Supplementary Note: Stepwise Sequence Changes in a Minibinder Against a DUF4154 Domain-Containing Protein from Cytophagales

The target is a DUF4154 domain-containing protein from Cytophagales; the sequence used may be one domain of it.

Target sequence: MKKLVCSFALMILGYGGFCQTQNYQTYTLFMYSFTKFVQWPPEDAQGDFEIAVLGDSPIYNELKSMADKKKAGVRSIKVTKIASMAEYKKSHILYIPSDWSSKFQDVANKVGDESVLLVTDQANGGNKGCVNFVNNKEGRLAFELNQAMMTKHKLRASAALSRLAIIN

Starting binder sequence: GKFEKNIDYLFKILKKLFNKLPNVPKKHYIRALDALDDIMDLVEEFEPPPKKKKKKKKKKKKIKKKYKKIFRKLKKLLKLIKRA

This is the structural model for those sequences.
């Protein structure tokens, strides 16, 4: 009797989902806000609003789930995954996960001056996109905003985006 | 202005909600998305202000009513998350 109870209890400890979903739900809320608070040029106003994810990141599944429930204004949100920059096609947002941050210059060179919001995660120095996700002093998710890079890519950040970026 | 300070306060509350979401049921995540929509809509009605004449008093009252509704939604969601 006692041995069976102990064995059964250990089987449920094998999968903790908290670490896998924690950051990406919050990342997705910020990414959703970018669809409204960043302004693309008029030539990008038609068709689906496109978010590309470079490489393999759990954010892809969270973004797909968000896209099923939300629109960018009246536009459907299309989320795609590209295995490398060889598959790059113009999108509104390109998410560059942290394991790609050392190759940011290659990514930026492929994108050129196209109106793409480059979003990096935990990048350092010159490897930061228009938006770079960071953890604030309390260990909570926030982002940095690079106005010069926004302008280079013909993008305009609203005052509301700046409010969302400011961390006390 | 006072409206801008109220918007900043809503975003502050929303950021607190965002940081607690990984520890709560999926239904609260969806509610956080809905609250973000409401805030984004409110900010869009305020910014940018149109240059043409309009009845600022009536618009200000409408915005204030929407702000209070959003504030109550966020406080209720915070309460639910704290119990979880």
């Amino acid at each position: 009797m006692k041995k069976l109870v102990c064995s059964f209890a250990l089987m449920i400890l094998g999968y903790g989902g908290f670490c896998q979903t924690q950051n990406y739900q919050t990342y997705t809320l910020f990414m959703y806000s970018f669809t409204k608070f960043v302004q693309w040029p008029p030539e990008d106003a038609q068709g689906d609003f496109e978010i590309a994810v470079l490489g393999d990141s759990p954010i892809y599944n969270e973004l797909k789930s968000m896209a099923d429930k939300k629109k960018a204004g009246v536009r459907s949100i299309k989320v795609t995954k590209i295995a490398s920059m060889a598959e790059y096609k113009k999108s509104h947002i390109l998410y560059i996960p942290s394991d790609w941050s050392s190759k940011f210059q290659d990514v930026a060179n492929k994108v050129g001056d196209e109106s793409v919001l480059l979003v990096t995660d935990q990048a350092n120095g010159g490897n930061k996109g228009c938006v770079n996700f960071v953890n604030n002093k309390e260990g909570r998710l926030a982002f940095e905003l690079n106005q010069a890079m926004m302008t280079k890519h013909k993008l305009r950040a609203s005052a509301a985006l700046s409010r969302l970026a400011i961390i006390n | 202005g006072k409206f801008e300070k109220n918007i900043d306060y809503l975003f502050k509350i929303l950021k607190k909600l965002f940081n607690k979401l990984p520890n709560v049921p999926k239904k609260h995540y969806i509610r956080a998305l809905d609250a973000l929509d409401d805030i984004m809509d409110l900010v869009e009605e305020f910014e940018p202000p149109p240059k043409k004449k309009k009845k600022k008093k009536k618009k200000k009252k409408k915005i204030k009513k929407k702000y209070k509704k959003i504030f109550r939604k966020l406080k209720k969601l915070l309460k639910l998350i704290k119990r979880a």

All structures and binding outcomes below are computed predictions, not laboratory measurements.

The first variant combines L21E + Y29R + L33A, one change in helix 1 and two in helix 2 of the binder. It is predicted to bind much more weakly than the starting design, which remains the best design so far. In the starting design, L21 and Y29 both rest against target L29, Y29 also meets target Q25, and L33 sits among target L29, Y32 and K70. The model gives the variant no position that can be trusted, so its new contacts cannot be read. A likely reason is that two charged side chains and one very small one replace much of the greasy cover over L29, though the three changes cannot be separated.

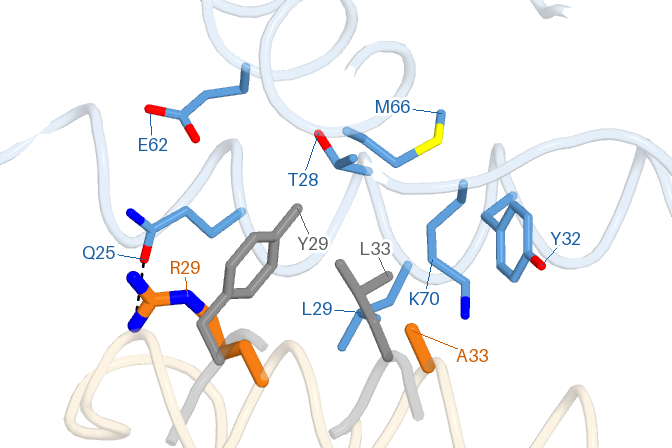
Close-up of Y29R and L33A, with the old side chains gray, the new ones orange and target residues, including L29, Y32 and K70, blue. The close-ups each come from a single predicted structure, whose polar contacts are dashed; the text counts only contacts that most of the models share.

The next variant carries F11A + L33N + L36R, and is predicted to bind more weakly than the best design so far, which stays in place. F11, in helix 1, lies against target F37, R163 and L164; L36, in helix 2, covers target L29 and S33; L33 is as described above. Again the predicted placement is too uncertain to show what the new residues do. The changes remove an aromatic ring and put polar or charged groups where leucines were, which probably costs greasy contact, but no single change can be blamed.

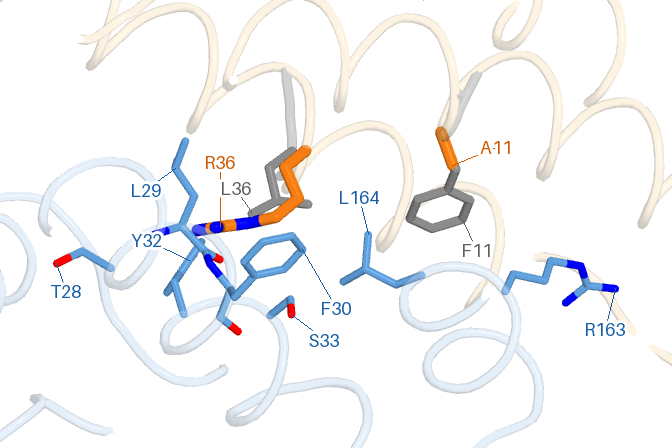
Close-up of F11A and L36R, with the variant laid onto the earlier design's pose, near target L29, S33, R163 and L164.

D8Y + K12L + M40Y gives a variant predicted to bind about as well as the best design so far, and it is not carried forward. In helix 1, D8 forms a salt bridge with target R163; Y8 gives that up but lies against R163 and L164. L12 only grazes L164, where K12 had no lasting contact. In helix 2, M40 spans target Y32, S33, K36 and F37, while Y40 keeps only K36 and F37. Unchanged F11 and K15 also lose contacts with R163, and K15 loses L164. Gains and losses may roughly cancel.

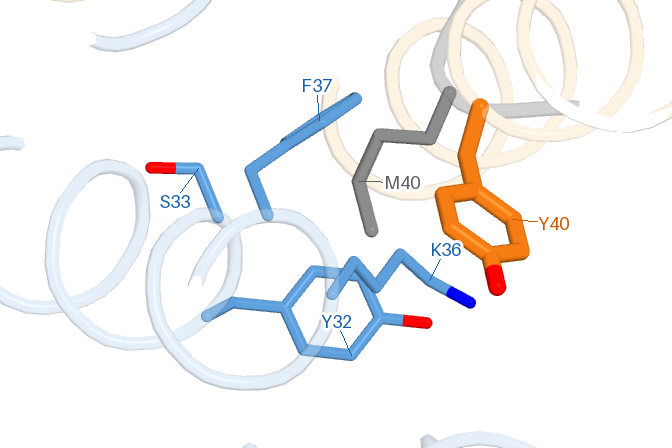
Close-up of M40Y near target Y32, S33, K36 and F37.

The variant with E4D + F11Y + P22A, all in helix 1, is also predicted to be about level with the best design so far, which is kept. D4 loses the slight touch E4 had on target R163. Y11 exchanges F37 and L164 for A160 while holding R163. A22 leaves target Q22 for T26, and its backbone hydrogen-bonds to target N23. Tyrosine keeps the aromatic ring of phenylalanine, which may be why position 11 stays engaged.

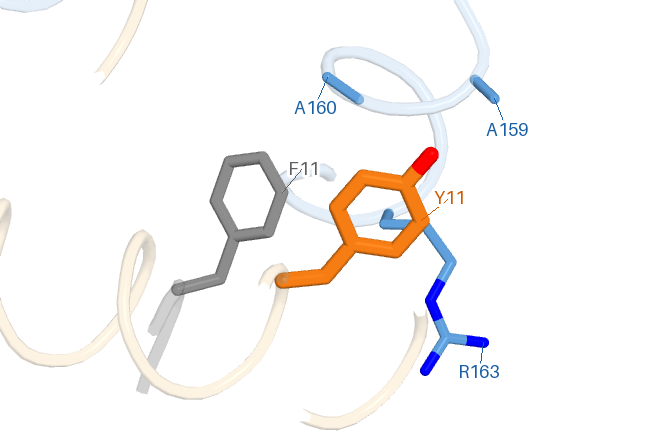
Close-up of F11Y, with the old binder laid onto the new pose, near target A159, A160 and R163.

N19Y + P22F + L36Q follows, and this variant is predicted to bind much more weakly than the best design so far, which is unchanged. Before the changes, N19 lies against target R140, P22 against target Q22, and L36 against target L29 and S33. Afterwards the model cannot place the binder with confidence. Two bulky rings enter helix 1 while a polar side chain replaces the leucine at 36; either could disturb the fit, and the variant does not say which does.

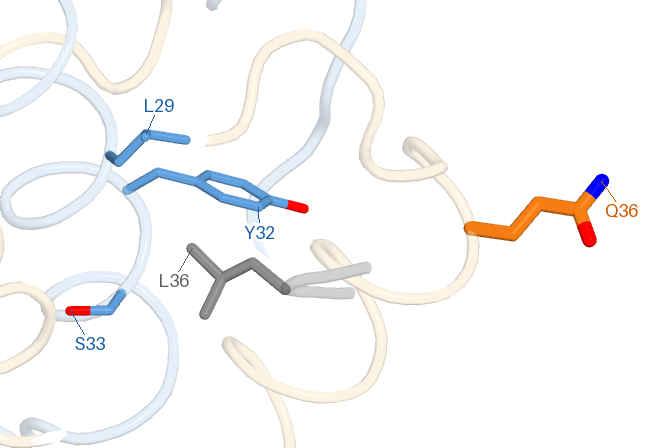
Close-up of L36Q, with the variant laid onto the earlier design's pose, near target L29, Y32 and S33.

With K20L + I30L + D37H, the variant is predicted to bind more tightly and becomes the best design so far. L20, in helix 1, has no lasting target contact, as with K20. In helix 2, L30 reaches target M66, K69 and K70, where I30 met only K69. D37 had a hydrogen bond to target Y32 and a salt bridge with K70; H37 instead lies against Y32, S33, K36 and F37 and hydrogen-bonds to S33. The binder also moves somewhat. Histidine's aromatic ring probably suits a patch containing Y32 and F37, but the gain belongs to the three changes together.

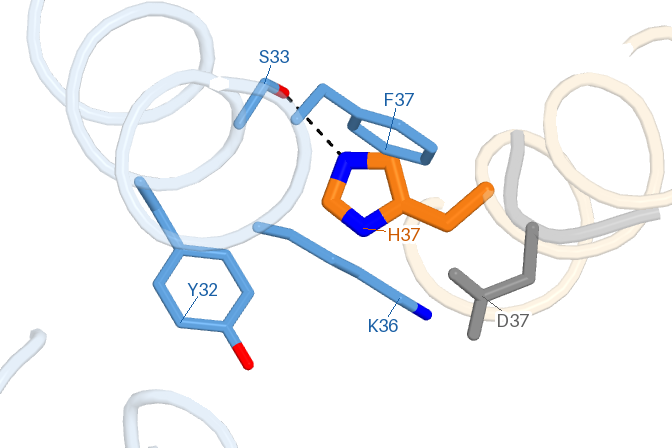
Close-up of D37H, with the old binder laid onto the new pose, near target Y32, S33, K36 and F37.

Onto that design go F11Y + Y29Q + E47Q. The variant is predicted to bind more tightly and is the new best design so far. Y11 keeps target A160 and R163 but gives up L164. Q29 still rests against L29 and adds a hydrogen bond to target Q25, a reasonable match of two polar side chains. Position 47, in a loop, has no lasting contact either way. Elsewhere, unchanged K26 gains a salt bridge with target E62 and D34 a hydrogen bond to Y32, so the improvement cannot be assigned to one change.

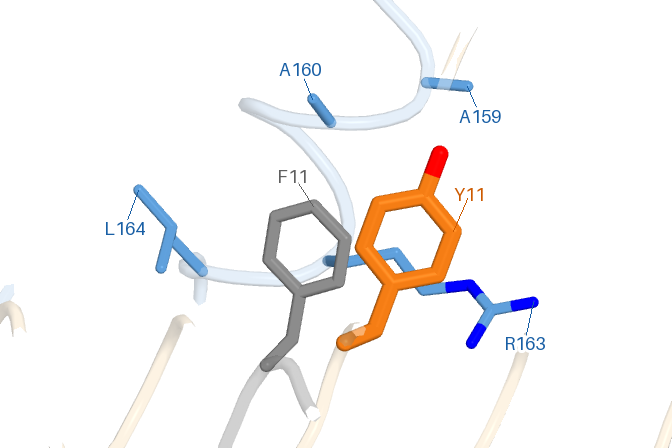
Close-up of F11Y near target A159, A160, R163 and L164.

Y11F + F18R + F71L makes a variant predicted to bind more weakly, so the best design so far stands. F11 holds the same target residues as Y11, A160 and R163. F18, in helix 1, lies against target F30, S33 and L164; R18 keeps F30, and its side chain hydrogen-bonds to the backbone of L164. In helix 3, L71 trades target F8 for M1 and L4. A charged arginine probably suits the greasy surroundings of position 18 less well than phenylalanine, although F71L may also contribute.

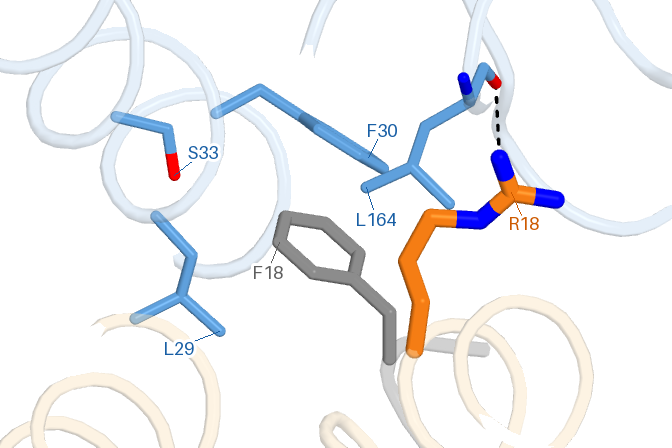
Close-up of F18R near target L29, F30, S33 and L164.

K2I + L33M + R83A leaves predicted binding about the same, and the best design so far is retained. I2 removes a positive charge lying near target K2, yet forms no lasting contact. M33 meets the same target residues as L33, L29 and Y32, and position 83, in helix 3, is free of the target before and after. Leucine and methionine are both greasy and similar in size, which fits the small effect.

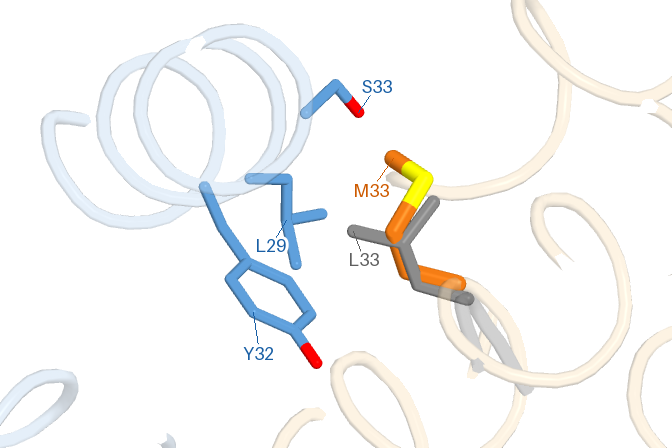
Close-up of L33M near target L29, Y32 and S33.

For Y9F + N19R + L74F, the prediction is again about level with the best design so far, which is kept. F9, in helix 1, still meets target V5 and adds F8 and A9. F74, in helix 3, stays against F8 as L74 did. R19 only skims target N136, R140 and L141, where N19 rested on R140. Placing one arginine beside another is unlikely to help, and may offset the extra contact at position 9.

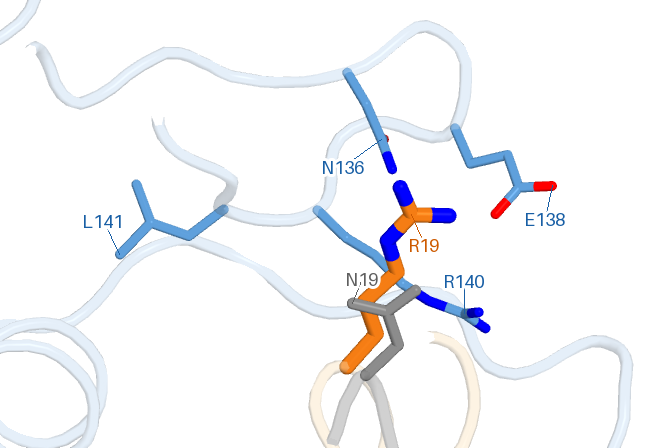
Close-up of N19R near target N136, E138, R140 and L141.

The variant K15S + P22A + N23Q, changed only in helix 1, is predicted to bind more weakly, and the best design so far does not change. K15 lies along target L164, which the shorter S15 scarcely reaches. A22 keeps the contact P22 had with target T26. Q23 loses the contact N23 made with target F18. Lost reach at position 15 is a plausible part of the cost, but the change at 23 could matter too.

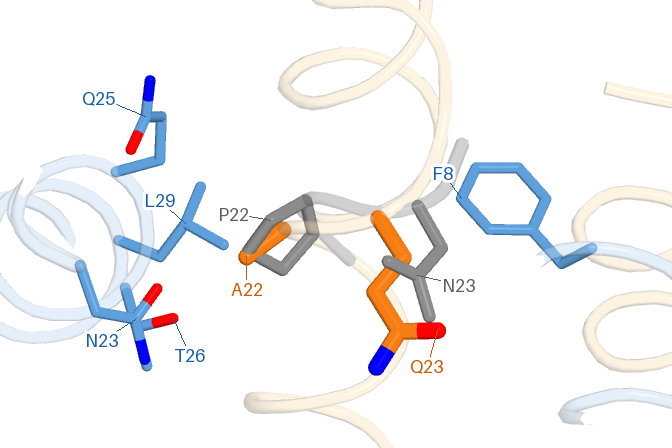
Close-up of P22A and N23Q, with the old binder laid onto the new pose, near target F8, N23, Q25, T26 and L29.

I13F + K15E + L33I is likewise predicted to bind more weakly, leaving the best design so far as it was. F13 loses the contact I13 had with target I12. E15 still lies against L164, and I33 still meets L29 and Y32. The binder moves, however, and unchanged F18 and L30 lose target S33 and M66 respectively. The contacts at the changed positions explain little; the movement may matter more.

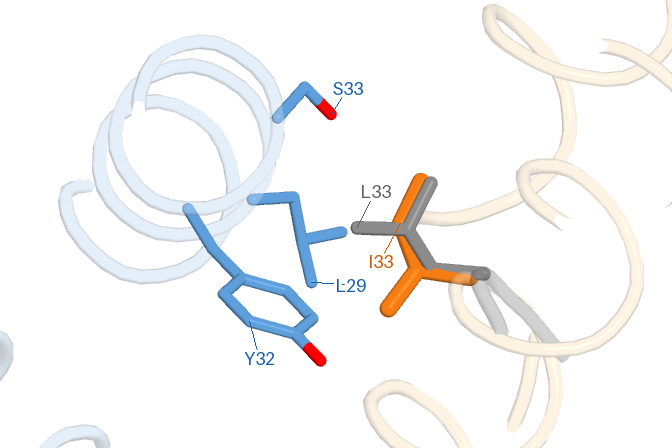
Close-up of L33I near target L29, Y32 and S33.

K16V + D34W + H37L yields a variant predicted to bind much more weakly, so the best design so far holds. V16 loses the contact K16 made with target I12. D34 had a hydrogen bond to target Y32 and a salt bridge with K70. W34 instead occupies the surroundings that H37 had, Y32, S33, K36 and F37, while L37 turns up against F37, A160, L161 and L164. The whole binder sits differently. Tryptophan is far larger than aspartate and may force this rearrangement, though H37L could share in it.

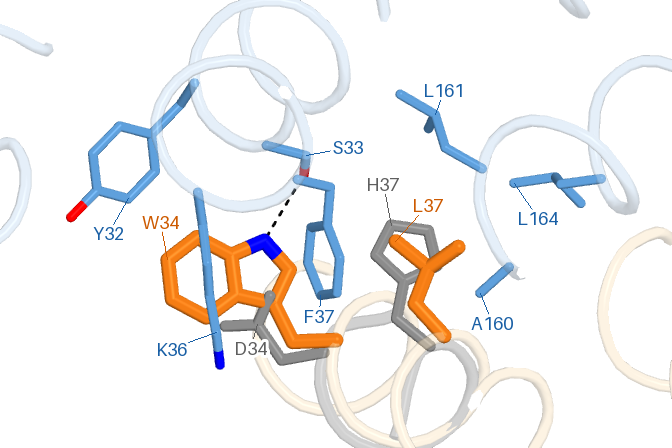
Close-up of D34W and H37L, with the old binder laid onto the new pose, near target Y32, F37, A160 and L164.

L21F + L30I + D41E is predicted to bind much more weakly than the best design so far, which remains. L21 makes only slight contact with target L29; L30 covers Y32, M66, K69 and K70; D41 has a salt bridge with K36 and lies against F37. No reliable placement emerges for the variant, so the contacts do not explain the result. Since the starting design carried I30 with a readable interface, isoleucine alone seems an unlikely cause.

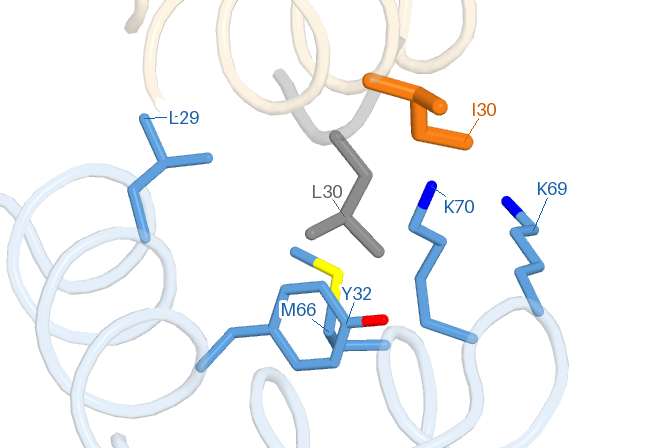
Close-up of L30I near target L29, Y32, M66, K69 and K70.

K15D + L30E + K82N also comes out as predicted to bind more weakly, and the best design so far is kept. D15 gains a salt bridge with target R163 but gives up L164. E30 loses all four of L30's target contacts, and N82, in helix 3, loses target Y15. The binder shifts, and K26 no longer pairs with E62. A charged glutamate is probably a poor substitute for leucine beside Y32 and M66, though the other changes may add to the loss.

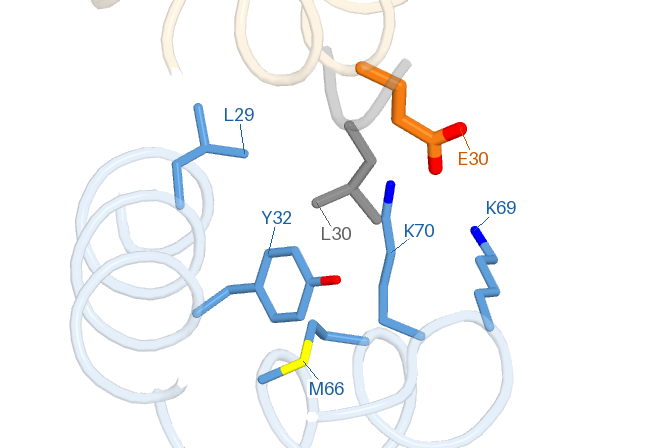
Close-up of L30E near target L29, Y32, M66, K69 and K70.

K26E + K64E + K68R is predicted to bind about as well as the best design so far and is not adopted. E26, at the start of helix 2, still meets target Q25 but now sits near E62 with the same charge, where K26 had a salt bridge. Positions 64 and 68, in helix 3, have no lasting contacts. The lost attraction would suggest weaker binding, so the contacts do not explain the level prediction.

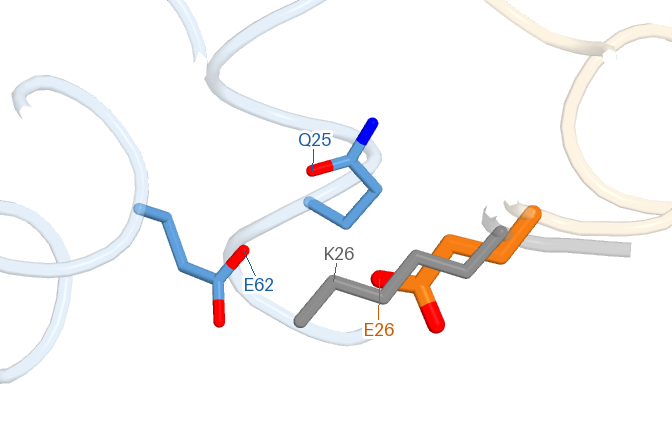
Close-up of K26E near target Q25 and E62.

D41N + K57G + K82E produces a variant predicted to bind more tightly, and it becomes the best design so far. N41 stays against target F37 but drops the salt bridge D41 had with K36. G57 is clear of the target, as K57 was, and E82 loses K82's contact with Y15. Unchanged D34 now forms a salt bridge with K36 and lies against Y32. Removing the charge at 41 may leave K36 freer to pair with D34, but the three changes are not separated.

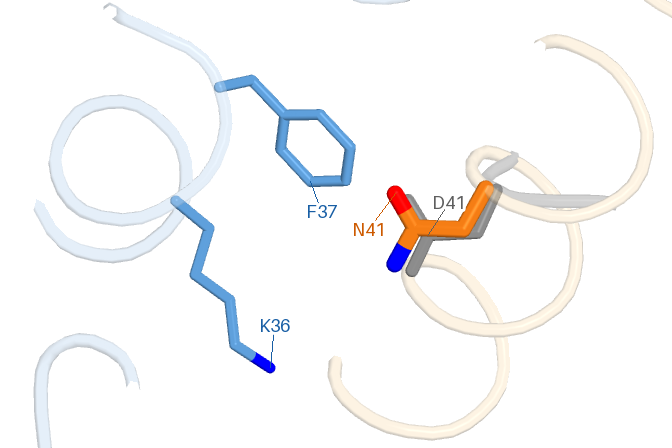
Close-up of D41N near target K36 and F37.

L33M + A35D + N41K, all in helix 2, gives a variant predicted to bind about as well as the best design so far, which is retained. M33 again keeps target L29 and Y32, D35 has no lasting contact, and K41 stays against F37 while bringing a positive charge near K36. Unchanged E44 swaps A159 for F37, and F18 gains F143. That fresh contact may balance the repulsion at 41.

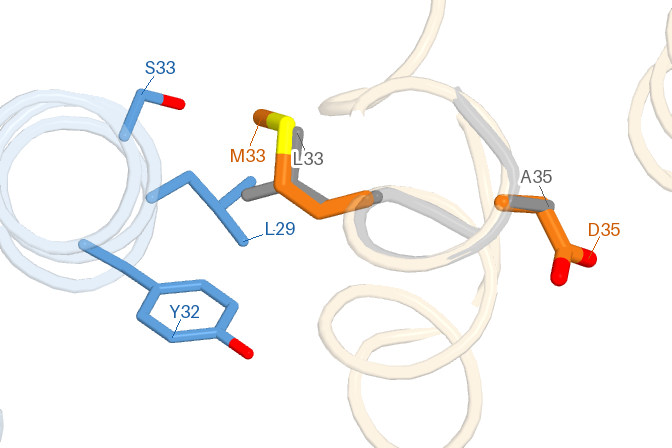
Close-up of L33M and A35D near target L29, Y32 and S33.

The overall best is therefore the variant that introduced D41N + K57G + K82E, built on the two earlier improvements. It is predicted to bind far more tightly than the starting design, with a confident modelled interface.

Final binder sequence: GKFEKNIDYLYKILKKLFNLLPNVPKKHQLRALDALHDIMNLVEEFQPPPKKKKKKGKKKKKIKKKYKKIFRKLKKLLKLIERA

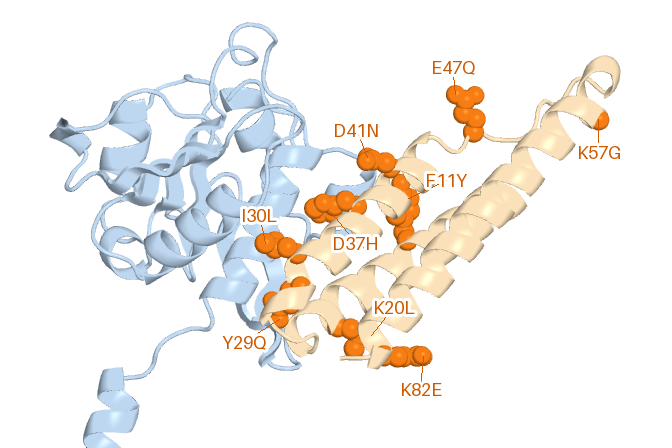
The whole final complex, with the target pale blue, the binder pale orange and the side chains that differ from the start shown as orange spheres.

Taken together, the predictions favor a binder whose helix 2 carries most of the interface, supported by helix 1. Position 33 favors a greasy side chain against target L29 and Y32: methionine stands in for leucine with little change, while alanine and asparagine appear only in weaker variants. Leucine also looks preferable at 36, since arginine and glutamine both accompany loss of a reliable placement, and at 30, where it covers Y32, M66, K69 and K70. Position 37 favors histidine beside Y32, S33, K36 and F37. Position 34 favors a compact acid that can pair with K36 and K70, and tryptophan there is best avoided. At 41, asparagine is in the best design, and lysine is tolerated.

In helix 1, position 11 favors an aromatic ring near A160 and R163, and position 18 favors phenylalanine near F30 and L164. Lysine is the safest choice at 15, as serine, glutamate and aspartate all occur in weaker variants. An acid at 8 can pair with R163, though tyrosine is tolerated. Lysine at 26 can pair with E62, but the prediction hardly depends on it. The main things to avoid are charge or lost bulk in the greasy patch around L29, and large side chains forced into helix positions that hold small ones. Because changes were always made in groups, these remain preferences to test one at a time.